# Swapping residues in an antibody Fv against FAM136A

The starting design is an antibody Fv modelled against a largely helical surface of protein FAM136A from Bdelloidea. All structures and binding outcomes here come from computation, not from experiment.

Target sequence: MIIVEKMEESQRKLNDHISSMVSSLHKNYLRKIYGDTFNCSYKCTEDESLDPVRFHECVERCSNKITRAEELMRHEMEQVQDRLLRCIRSCEDKAKDNSDKDKMRMQSGFETCVVGCANEILQLLPKVEAKLSDQLKNKSW

Starting design: VH: QVQLVQSGAEVKKPGASVKVSCKASGYVLNFFGMHWVRQAPGQGLEWMGYISSGFYITKYNEKFRGKATMTSDTSASTAYMELSSLRSDDTAVYYCARQDYFSNGFAYWGQGTTVTVSS VL: DIVMTQSPSTLSASVGDRVTITCKASQDIDDYLAWYQQKPGKAPKLLISDADSLESGVPSRFSGSGSGTEFTLTISSLQPDDFATYFCQQYYKKPYTFGQGTKLEIK

The predicted pose of the binder on its target:
């Protein structure tokens, strides 16, 4: 069960780093975009020249930037998850190809490979954060 | 052994809401999200969406956006799906499902939660 | 959304028969296709993933084939336990979608 504990630890370490990255991006960028969105919407309520149709259009335009920012975040996290899952699938293909080994070695090799996949994702996270930071800062998204 | 155990059957009136739970046990890895699938009486299967809180992903089938809300409690290994503003056509069996690390299909399914909406 | 179309919708067969169920995708989904068996009152059971990969514990009389847009589930010698409803499902692109189902009945 020592190998099971290493896999669970790797999963916990990965989840903790993802949580830290998301919290940092939220603190540094998303909260400011939300603030701008709310202020923009508030100004729509102050514009007495807007009829109900134009008022709703005003409010909708205010939300476009935060909607796109959240979609960008979700898209990048989906890419990270997909990359991890492809790596794990490669590990299981290698395990199936080594059918002439004893089961203990084959299962230990698979589990070591999965821990390696998690570590590769951990190494990727700083690049993911840098990419998201640049996109969110530039406000083109 | 991996198991997904769902909360029990619910009978609701139109306009109410319901929260279905799905507790996972026996997991070695939980890198995968929890998916929700519904099946109306005598009908096929519909994918409703999935949640992976570790990756900060919640993805809905657009058909159920605004109807379904998916959350999770990672410390309790439990996923939740709440259905709001229930109508009679929300009557269905609701399943949670997940992949195994050896398979890309849904290798594990909860037993299903029957939600009946009637006046 | 990718539409999955199964044929036939209902299939009558006898024990020992070879049966084939077809699933067509509205666009190329590579081999990202699963087959499920469902009996009344039960959750679906995964039979095949990645179009042709048999799940552990599934009898070898089940086989899958295909790639791209056309896929086939074959049961080489039908057993009494095989009378059920069968679904295909794509996981190439979200939202994931299922075929409408094929009910396999005793002739």
């Amino acid at each position: 069960m020592i190998i099971v504990e290493k896999m669970e630890e790797s999963q916990r370490k990965l989840n903790d780093h993802i949580s830290s990255m998301v919290s940092s991006l939220h603190k540094n960028y998303l909260r400011k975009i939300y603030g701008d969105t709310f202020n923009c919407s508030y100004k729509c309520t102050e514009d007495e020249s807007l009829d109900p149709v134009r008022f709703h259009e005003c409010v909708e335009r205010c939300s476009n930037k935060i909607t796109r920012a959240e979609e960008l975040m979700r898209h990048e996290m989906e890419q990270v998850q997909d990359r991890l899952l492809r790596c794990i699938r490669s590990c299981e293909d290698k395990a199936k190809d080594n059918s002439d080994k004893d089961k203990m070695r084959m299962q230990s090799g698979f589990e070591t490979c999965v821990v390696g996949c998690a570590n590769e994702i951990l190494q990727l996270l700083p690049k993911v954060e840098a990419k998201l930071s640049d996109q969110l800062k530039n406000k083109s998204w | 052994q991996v198991q997904l155990v769902q909360s029990g059957a619910e009978v609701k009136k139109p306009g109410a809401s319901v929260k279905v739970s799905c507790k996972a046990s026996g997991y070695v890895l939980n890198f995968f999200g929890m998916h929700w699938v519904r099946q109306a009486p005598g009908q096929g299967l519909e994918w409703m969406g999935y949640i992976s809180s570790g990756f900060y992903i919640t993805k809905y089938n657009e058909k159920f956006r605004g109807k379904a809300t998916m959350t999770s409690d990672t410390s309790a290994s439990t996923a939740y799906m709440e259905l709001s503003s229930l109508r009679s056509d929300d009557t269905a069996v609701y399943y949670c499902a997940r992949q195994d690390y050896f398979s890309n299909g849904f290798a594990y399914w909860g037993q299903g939660t029957t939600v009946t909406v009637s006046s | 959304d990718i539409v999955m179309t199964q044929s036939p919708s209902t299939l009558s067969a006898s024990v020992g028969d070879r049966v084939t169920i077809t699933c067509k995708a509205s666009q190329d989904i590579d081999d990202y296709l699963a087959w499920y068996q469902q009996k009344p009152g039960k959750a679906p059971k995964l039979l095949i993933s990645d179009a042709d990969s048999l799940e552990s514990g599934v009898p070898s009389r089940f086989s899958g084939s295909g790639s791209g847009t056309e896929f086939t589930l074959t049961i080489s010698s039908l057993q009494p336990d095989d009378f059920a409803t069968y679904f295909c499902q794509q996981y190439y692109k979200k939202p994931y979608t299922f075929g409408q189902g094929t009910k396999l009945e005793i002739k």

Binder residues carry H: (heavy) or L: (light), and target residues have no prefix. Numbering runs sequentially along each chain, not by an antibody scheme.

In CDR-H1, H:Phe31 rests against Gln11, Leu84 and Ile88. In CDR-H2, H:Phe55 lies among Ile18, Met77, Val80, Gln81 and Leu84, while CDR-H3 reaches Glu92 and Phe110. Each variant is built on and compared with the best design so far, called the template.

## H:Asn30Val + H:Phe32Tyr

H:Asn30 hydrogen-bonds to Gln11 through both backbone and side chain, and H:Phe32 leans on Leu85. The variant is expected to be a weaker binder and is dropped. The tyrosine still meets Leu85, but valine touches Asn15 and keeps only the backbone bond to Gln11. H:Phe31 loses its own Gln11 bond and its Ile88 contact, suggesting a less well-seated loop.

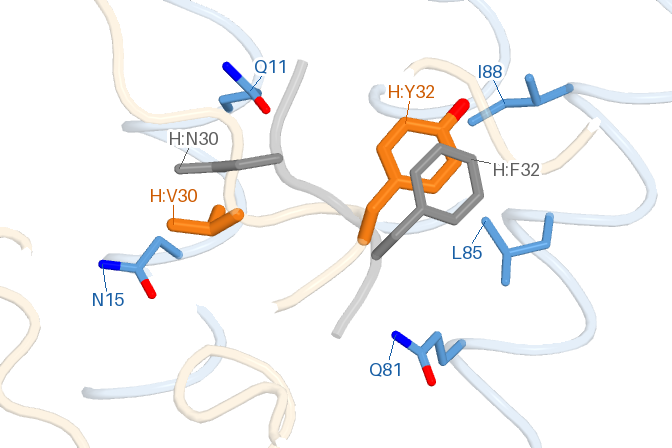
H:Asn30Val + H:Phe32Tyr, with old side chains gray, new ones orange, and target residues including Gln11, Asn15 and Leu85 blue. The close-ups each come from a single predicted structure, whose polar contacts are dashed; the discussion ignores those that don't recur across predictions.

## H:Gly54Ile + H:Tyr101Phe

H:Gly54 grazes Asn15 and Ile18, while H:Tyr101 sits against Phe110. A weaker binder is expected, so the template stays. Isoleucine reaches Gln11 and Asn15, and phenylalanine adds Met7 and Ile88. However, hydrogen bonds from H:Phe31 to Gln11 and H:Ser52 to Gln81 disappear, perhaps because isoleucine crowds its neighbors.

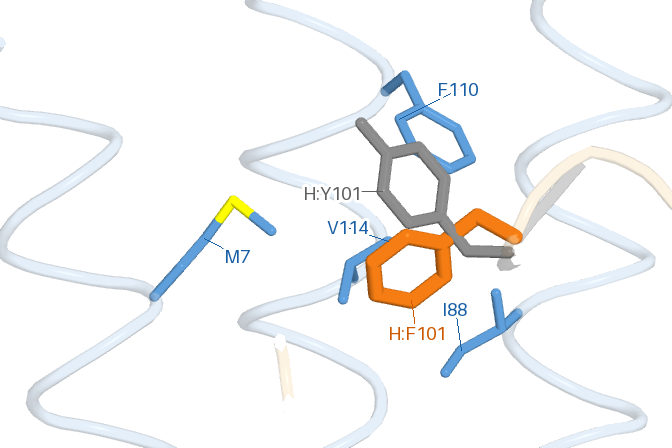
H:Tyr101Phe with Met7, Ile88, Phe110 and Val114.

## H:Phe32Tyr + H:Tyr101Phe

The original rings contact Leu85 and Phe110, respectively. This variant is expected to be a stronger binder and becomes the template. H:Tyr32 keeps Leu85, H:Phe101 spans Met7, Ile88 and Phe110, and H:Lys59 gains a salt bridge to Glu78. Shedding a hydroxyl may suit the nonpolar patch around H:Phe101, though neither swap is isolated. The two earlier setbacks now point toward the partner swaps, H:Asn30Val and H:Gly54Ile.

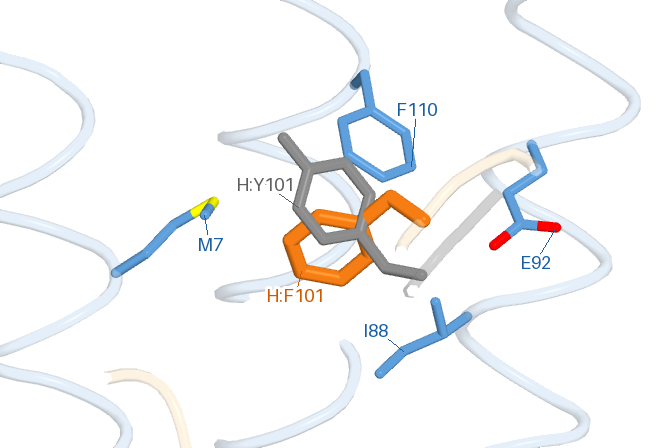
H:Tyr101Phe with Met7, Ile88, Glu92 and Phe110.

## H:Asn30Thr + H:Gly54Val

In this template H:Asn30 bonds to Asn15 and, through its backbone, to Gln11. H:Gly54 skims Asn15 and Ile18. The result is expected to be a far weaker binder and is discarded. It cannot be placed reliably on the target, so contacts offer no explanation. Both new residues branch at the beta carbon, which may restrict the loop backbones.

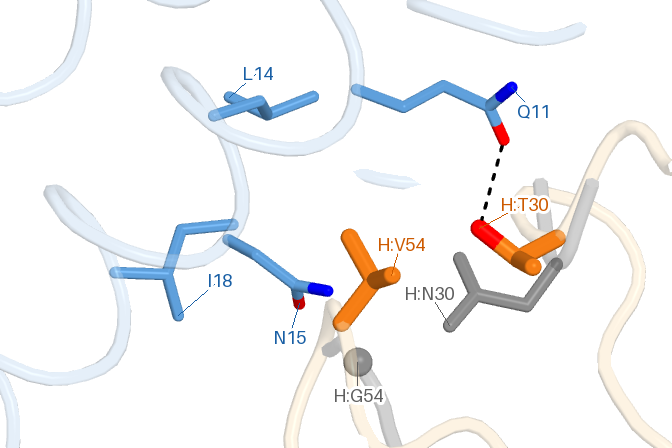
H:Asn30Thr + H:Gly54Val near Gln11, Leu14, Asn15 and Ile18.

## H:Asn30Tyr

Tyrosine replaces the asparagine that links Gln11 and Asn15. This swap alone is expected to give a much weaker binder, and the asparagine stays. No dependable bound structure emerges. A large ring plausibly fits poorly where a small amide serves two polar partners.

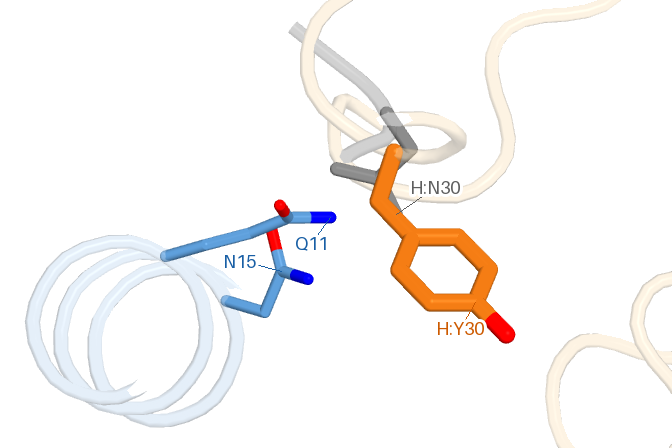
H:Asn30Tyr beside Gln11 and Asn15.

## H:Tyr50Arg + H:Tyr56Leu

H:Tyr50 hydrogen-bonds to Gln81, while H:Tyr56 covers Ile18, Ser19 and Val22 and bonds to Ser19. The variant is expected to be a far weaker binder and is set aside. Its placement is uncertain, but removing two rings that can each position a hydrogen-bonding hydroxyl is a likely cost.

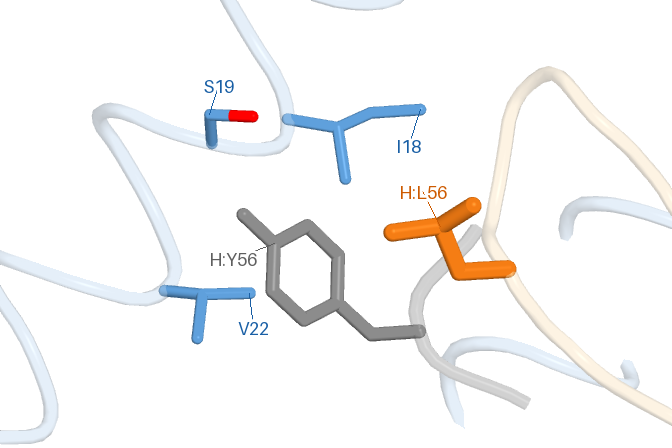
H:Tyr56Leu with Ile18, Ser19 and Val22.

## H:Leu29Asn

H:Leu29 lies against Met7, Glu8 and Gln11. With asparagine there, the design is expected to be a stronger binder, and the swap is carried forward. The new residue only brushes Gln11, and H:Asn30 loses its Asn15 bond, while L:Asp50 gains a salt bridge to Lys96. Local contacts do not explain the gain, although the Fv may settle differently without the leucine.

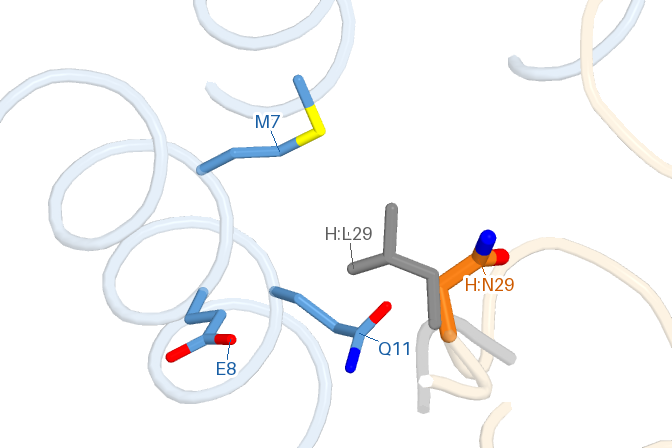
H:Leu29Asn near Met7, Glu8 and Gln11.

## H:Val28Thr + L:Tyr32Glu

H:Val28 scarcely reaches Gln11, whereas L:Tyr32 rests on Arg89 and hydrogen-bonds to it. A much weaker binder is expected, and neither swap is kept. Neither new residue holds a steady target contact, even though glutamate could in principle pair with arginine. H:Phe102 also leaves Glu92 and Ala95 for Gln107, so the disturbance seems to spread into CDR-H3.

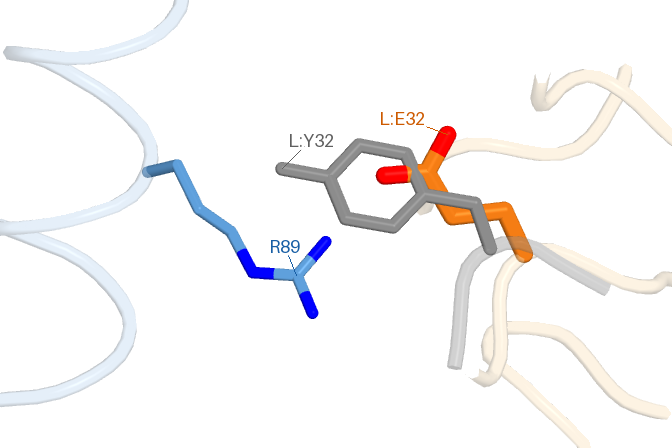
L:Tyr32Glu beside Arg89.

## H:Ile57Trp + H:Phe101Val

H:Ile57 nestles against Met77, Glu78 and Gln81, and H:Phe101 against Met7, Ile88 and Phe110. This variant is expected to be a far weaker binder, leaving the template unchanged. Without a trustworthy complex the cause is conjecture: tryptophan may be too bulky, valine too short, or both.

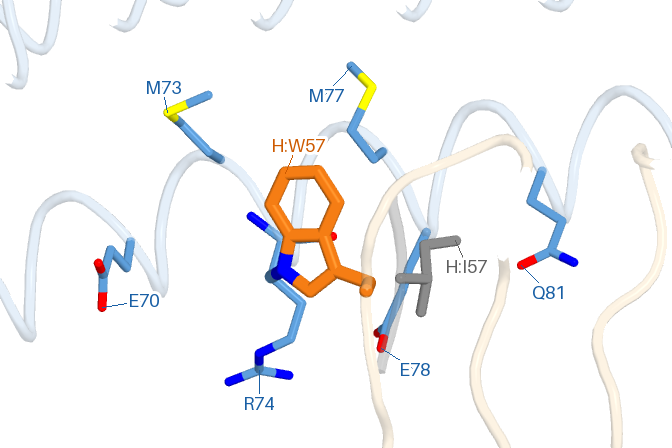
H:Ile57Trp with Arg74, Met77, Glu78 and Gln81.

## H:Val28Tyr + L:Asp31Gln

H:Val28 makes only glancing contact with Gln11, and L:Asp31 forms a salt bridge with Arg89. The pair is expected to yield a much weaker binder and is dropped. Tyrosine bonds to Ser10 and Gln11 and reaches Val114, but glutamine finds no lasting partner. H:Asn30 loses its backbone bond to Gln11, and H:Phe31 loses Ile88 and Val114. The added contacts apparently cannot repay those lost.

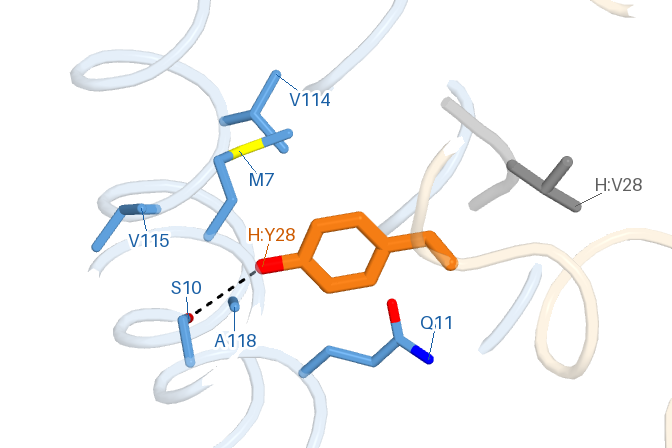
H:Val28Tyr near Ser10, Gln11 and Val114, with the old binder overlaid on the new pose.

## H:Gly54Leu + H:Asn104His

H:Gly54 lightly touches Asn15 and Ile18, and H:Asn104 hydrogen-bonds to Glu92. The variant is expected to be a stronger binder and takes over as the template. Leucine fits against Leu14, Asn15 and Ile18, while histidine keeps the Glu92 bond and adds Arg89. H:Asp100 gains a salt bridge to Arg105, though H:Phe31 and H:Ser52 lose bonds to Gln81.

Leucine branches farther from the backbone than isoleucine or valine, which may let it fill this gap more comfortably. All three come with different partner swaps, however, so the credit remains uncertain.

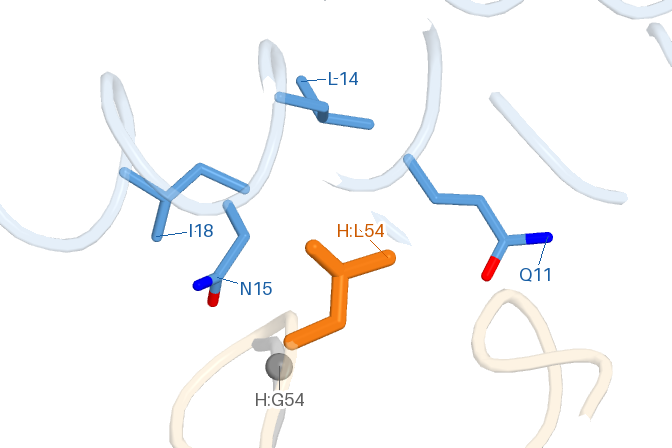
H:Gly54Leu with Gln11, Leu14, Asn15 and Ile18.

## H:Phe31His + H:Tyr108Arg

H:Phe31 is surrounded by Met7, Gln11, Leu84, Ile88, Val114 and Ala118, while H:Tyr108 just reaches Arg105. A far weaker binder is expected, so the template holds. No reliable binding arrangement is found. Histidine may be too polar for this mostly hydrophobic pocket, and arginine may repel Arg105.

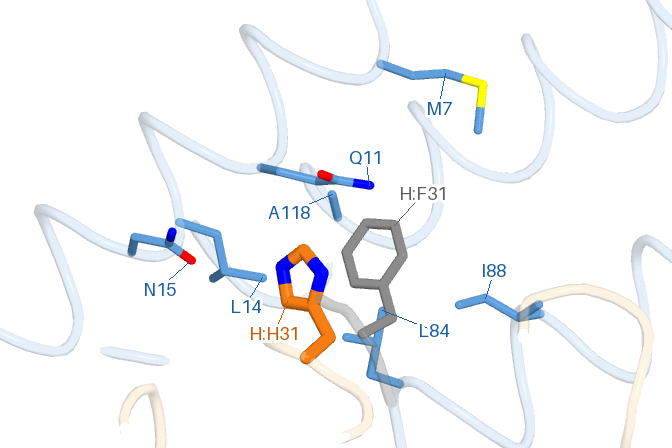
H:Phe31His among Met7, Gln11, Leu84, Ile88 and Ala118.

## H:Phe102Arg + L:Glu55Gln

H:Phe102 contacts Glu92, Ala95, Lys101, Met104, Arg105 and Phe110, and L:Glu55 forms a salt bridge with Lys101. The variant is expected to be a much weaker binder and is not kept. Arginine retains only Phe110 and bonds to Gln107, glutamine disengages, and the bridge from H:Asp100 to Arg105 is lost. Both swaps shift the binder's charge toward positive, which probably suits this basic stretch poorly.

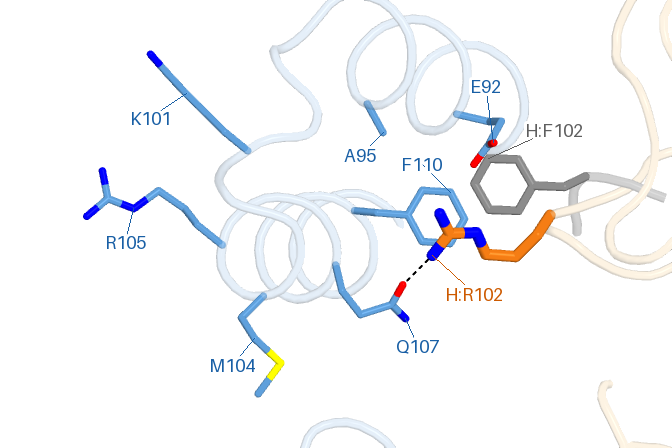
H:Phe102Arg with Glu92, Lys101, Arg105, Gln107 and Phe110.

## H:Phe31Arg + H:Ser53Lys

H:Phe31 fills the pocket lined by Met7, Leu84 and Ile88, and H:Ser53 grazes Asn15. This design is expected to be a far weaker binder and is discarded. Its position on the target is unresolved. Burying a charge in that pocket is a plausible penalty, though the lysine may contribute.

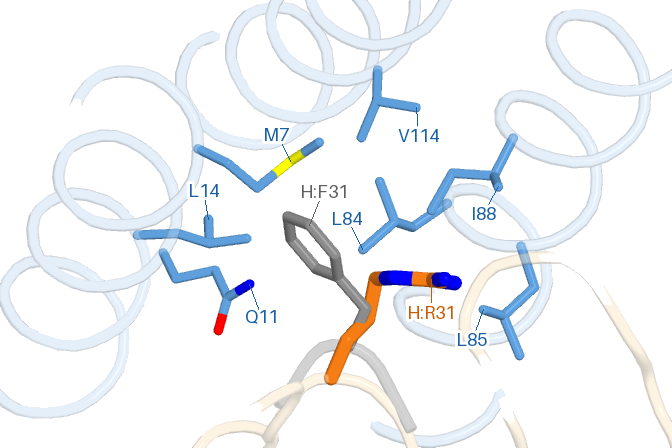
H:Phe31Arg near Met7, Leu84, Ile88 and Val114, with the variant overlaid on the earlier design's pose.

## The resulting design

The best design carries H:Leu29Asn + H:Phe32Tyr + H:Gly54Leu + H:Tyr101Phe + H:Asn104His. It is expected to be a far stronger binder than the start, and its interface is modelled with confidence.

Final sequence: VH: QVQLVQSGAEVKKPGASVKVSCKASGYVNNFYGMHWVRQAPGQGLEWMGYISSLFYITKYNEKFRGKATMTSDTSASTAYMELSSLRSDDTAVYYCARQDFFSHGFAYWGQGTTVTVSS VL: DIVMTQSPSTLSASVGDRVTITCKASQDIDDYLAWYQQKPGKAPKLLISDADSLESGVPSRFSGSGSGTEFTLTISSLQPDDFATYFCQQYYKKPYTFGQGTKLEIK

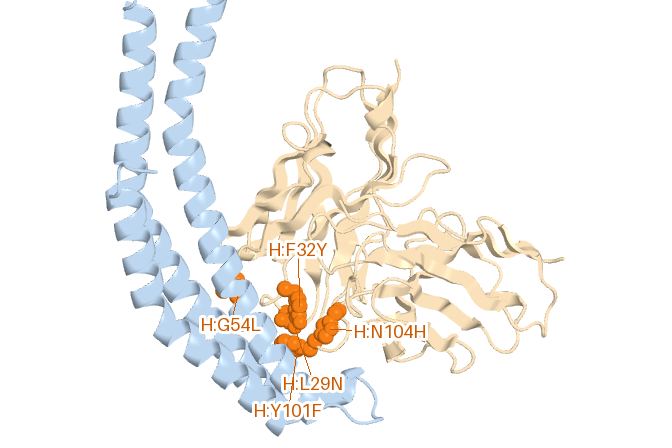
The whole final complex, with the target pale blue, the binder pale orange and side chains that differ from the start as orange spheres.

## What this target wants from a binder

The predictions favor a hydrophobic center. H:Phe31 and H:Phe101 share the patch around Met7, Ile88 and Val114, while H:Leu54, H:Phe55, H:Tyr56 and H:Ile57 cover the surface around Ile18 and Met77. H:Phe102 supplies a ring between Ala95, Met104 and Phe110.

Around that center they favor matched polar groups: H:Asn30 at Gln11, H:Tyr50 at Gln81, H:His104 at Glu92 and H:Lys59 at Glu78. Acidic H:Asp100 and L:Glu55 meet Arg105 and Lys101. At H:29, asparagine is preferred to leucine despite touching less.

The predictions argue against tyrosine at H:30. Paired swaps also suggest, less certainly, avoiding beta-branched residues at H:30 and H:54, polar or charged replacements for the central phenylalanines, and loss of the light-chain partners of Arg89 and Lys101. Extra contacts at one position are no guarantee of a predicted gain, because neighboring anchors can loosen in exchange.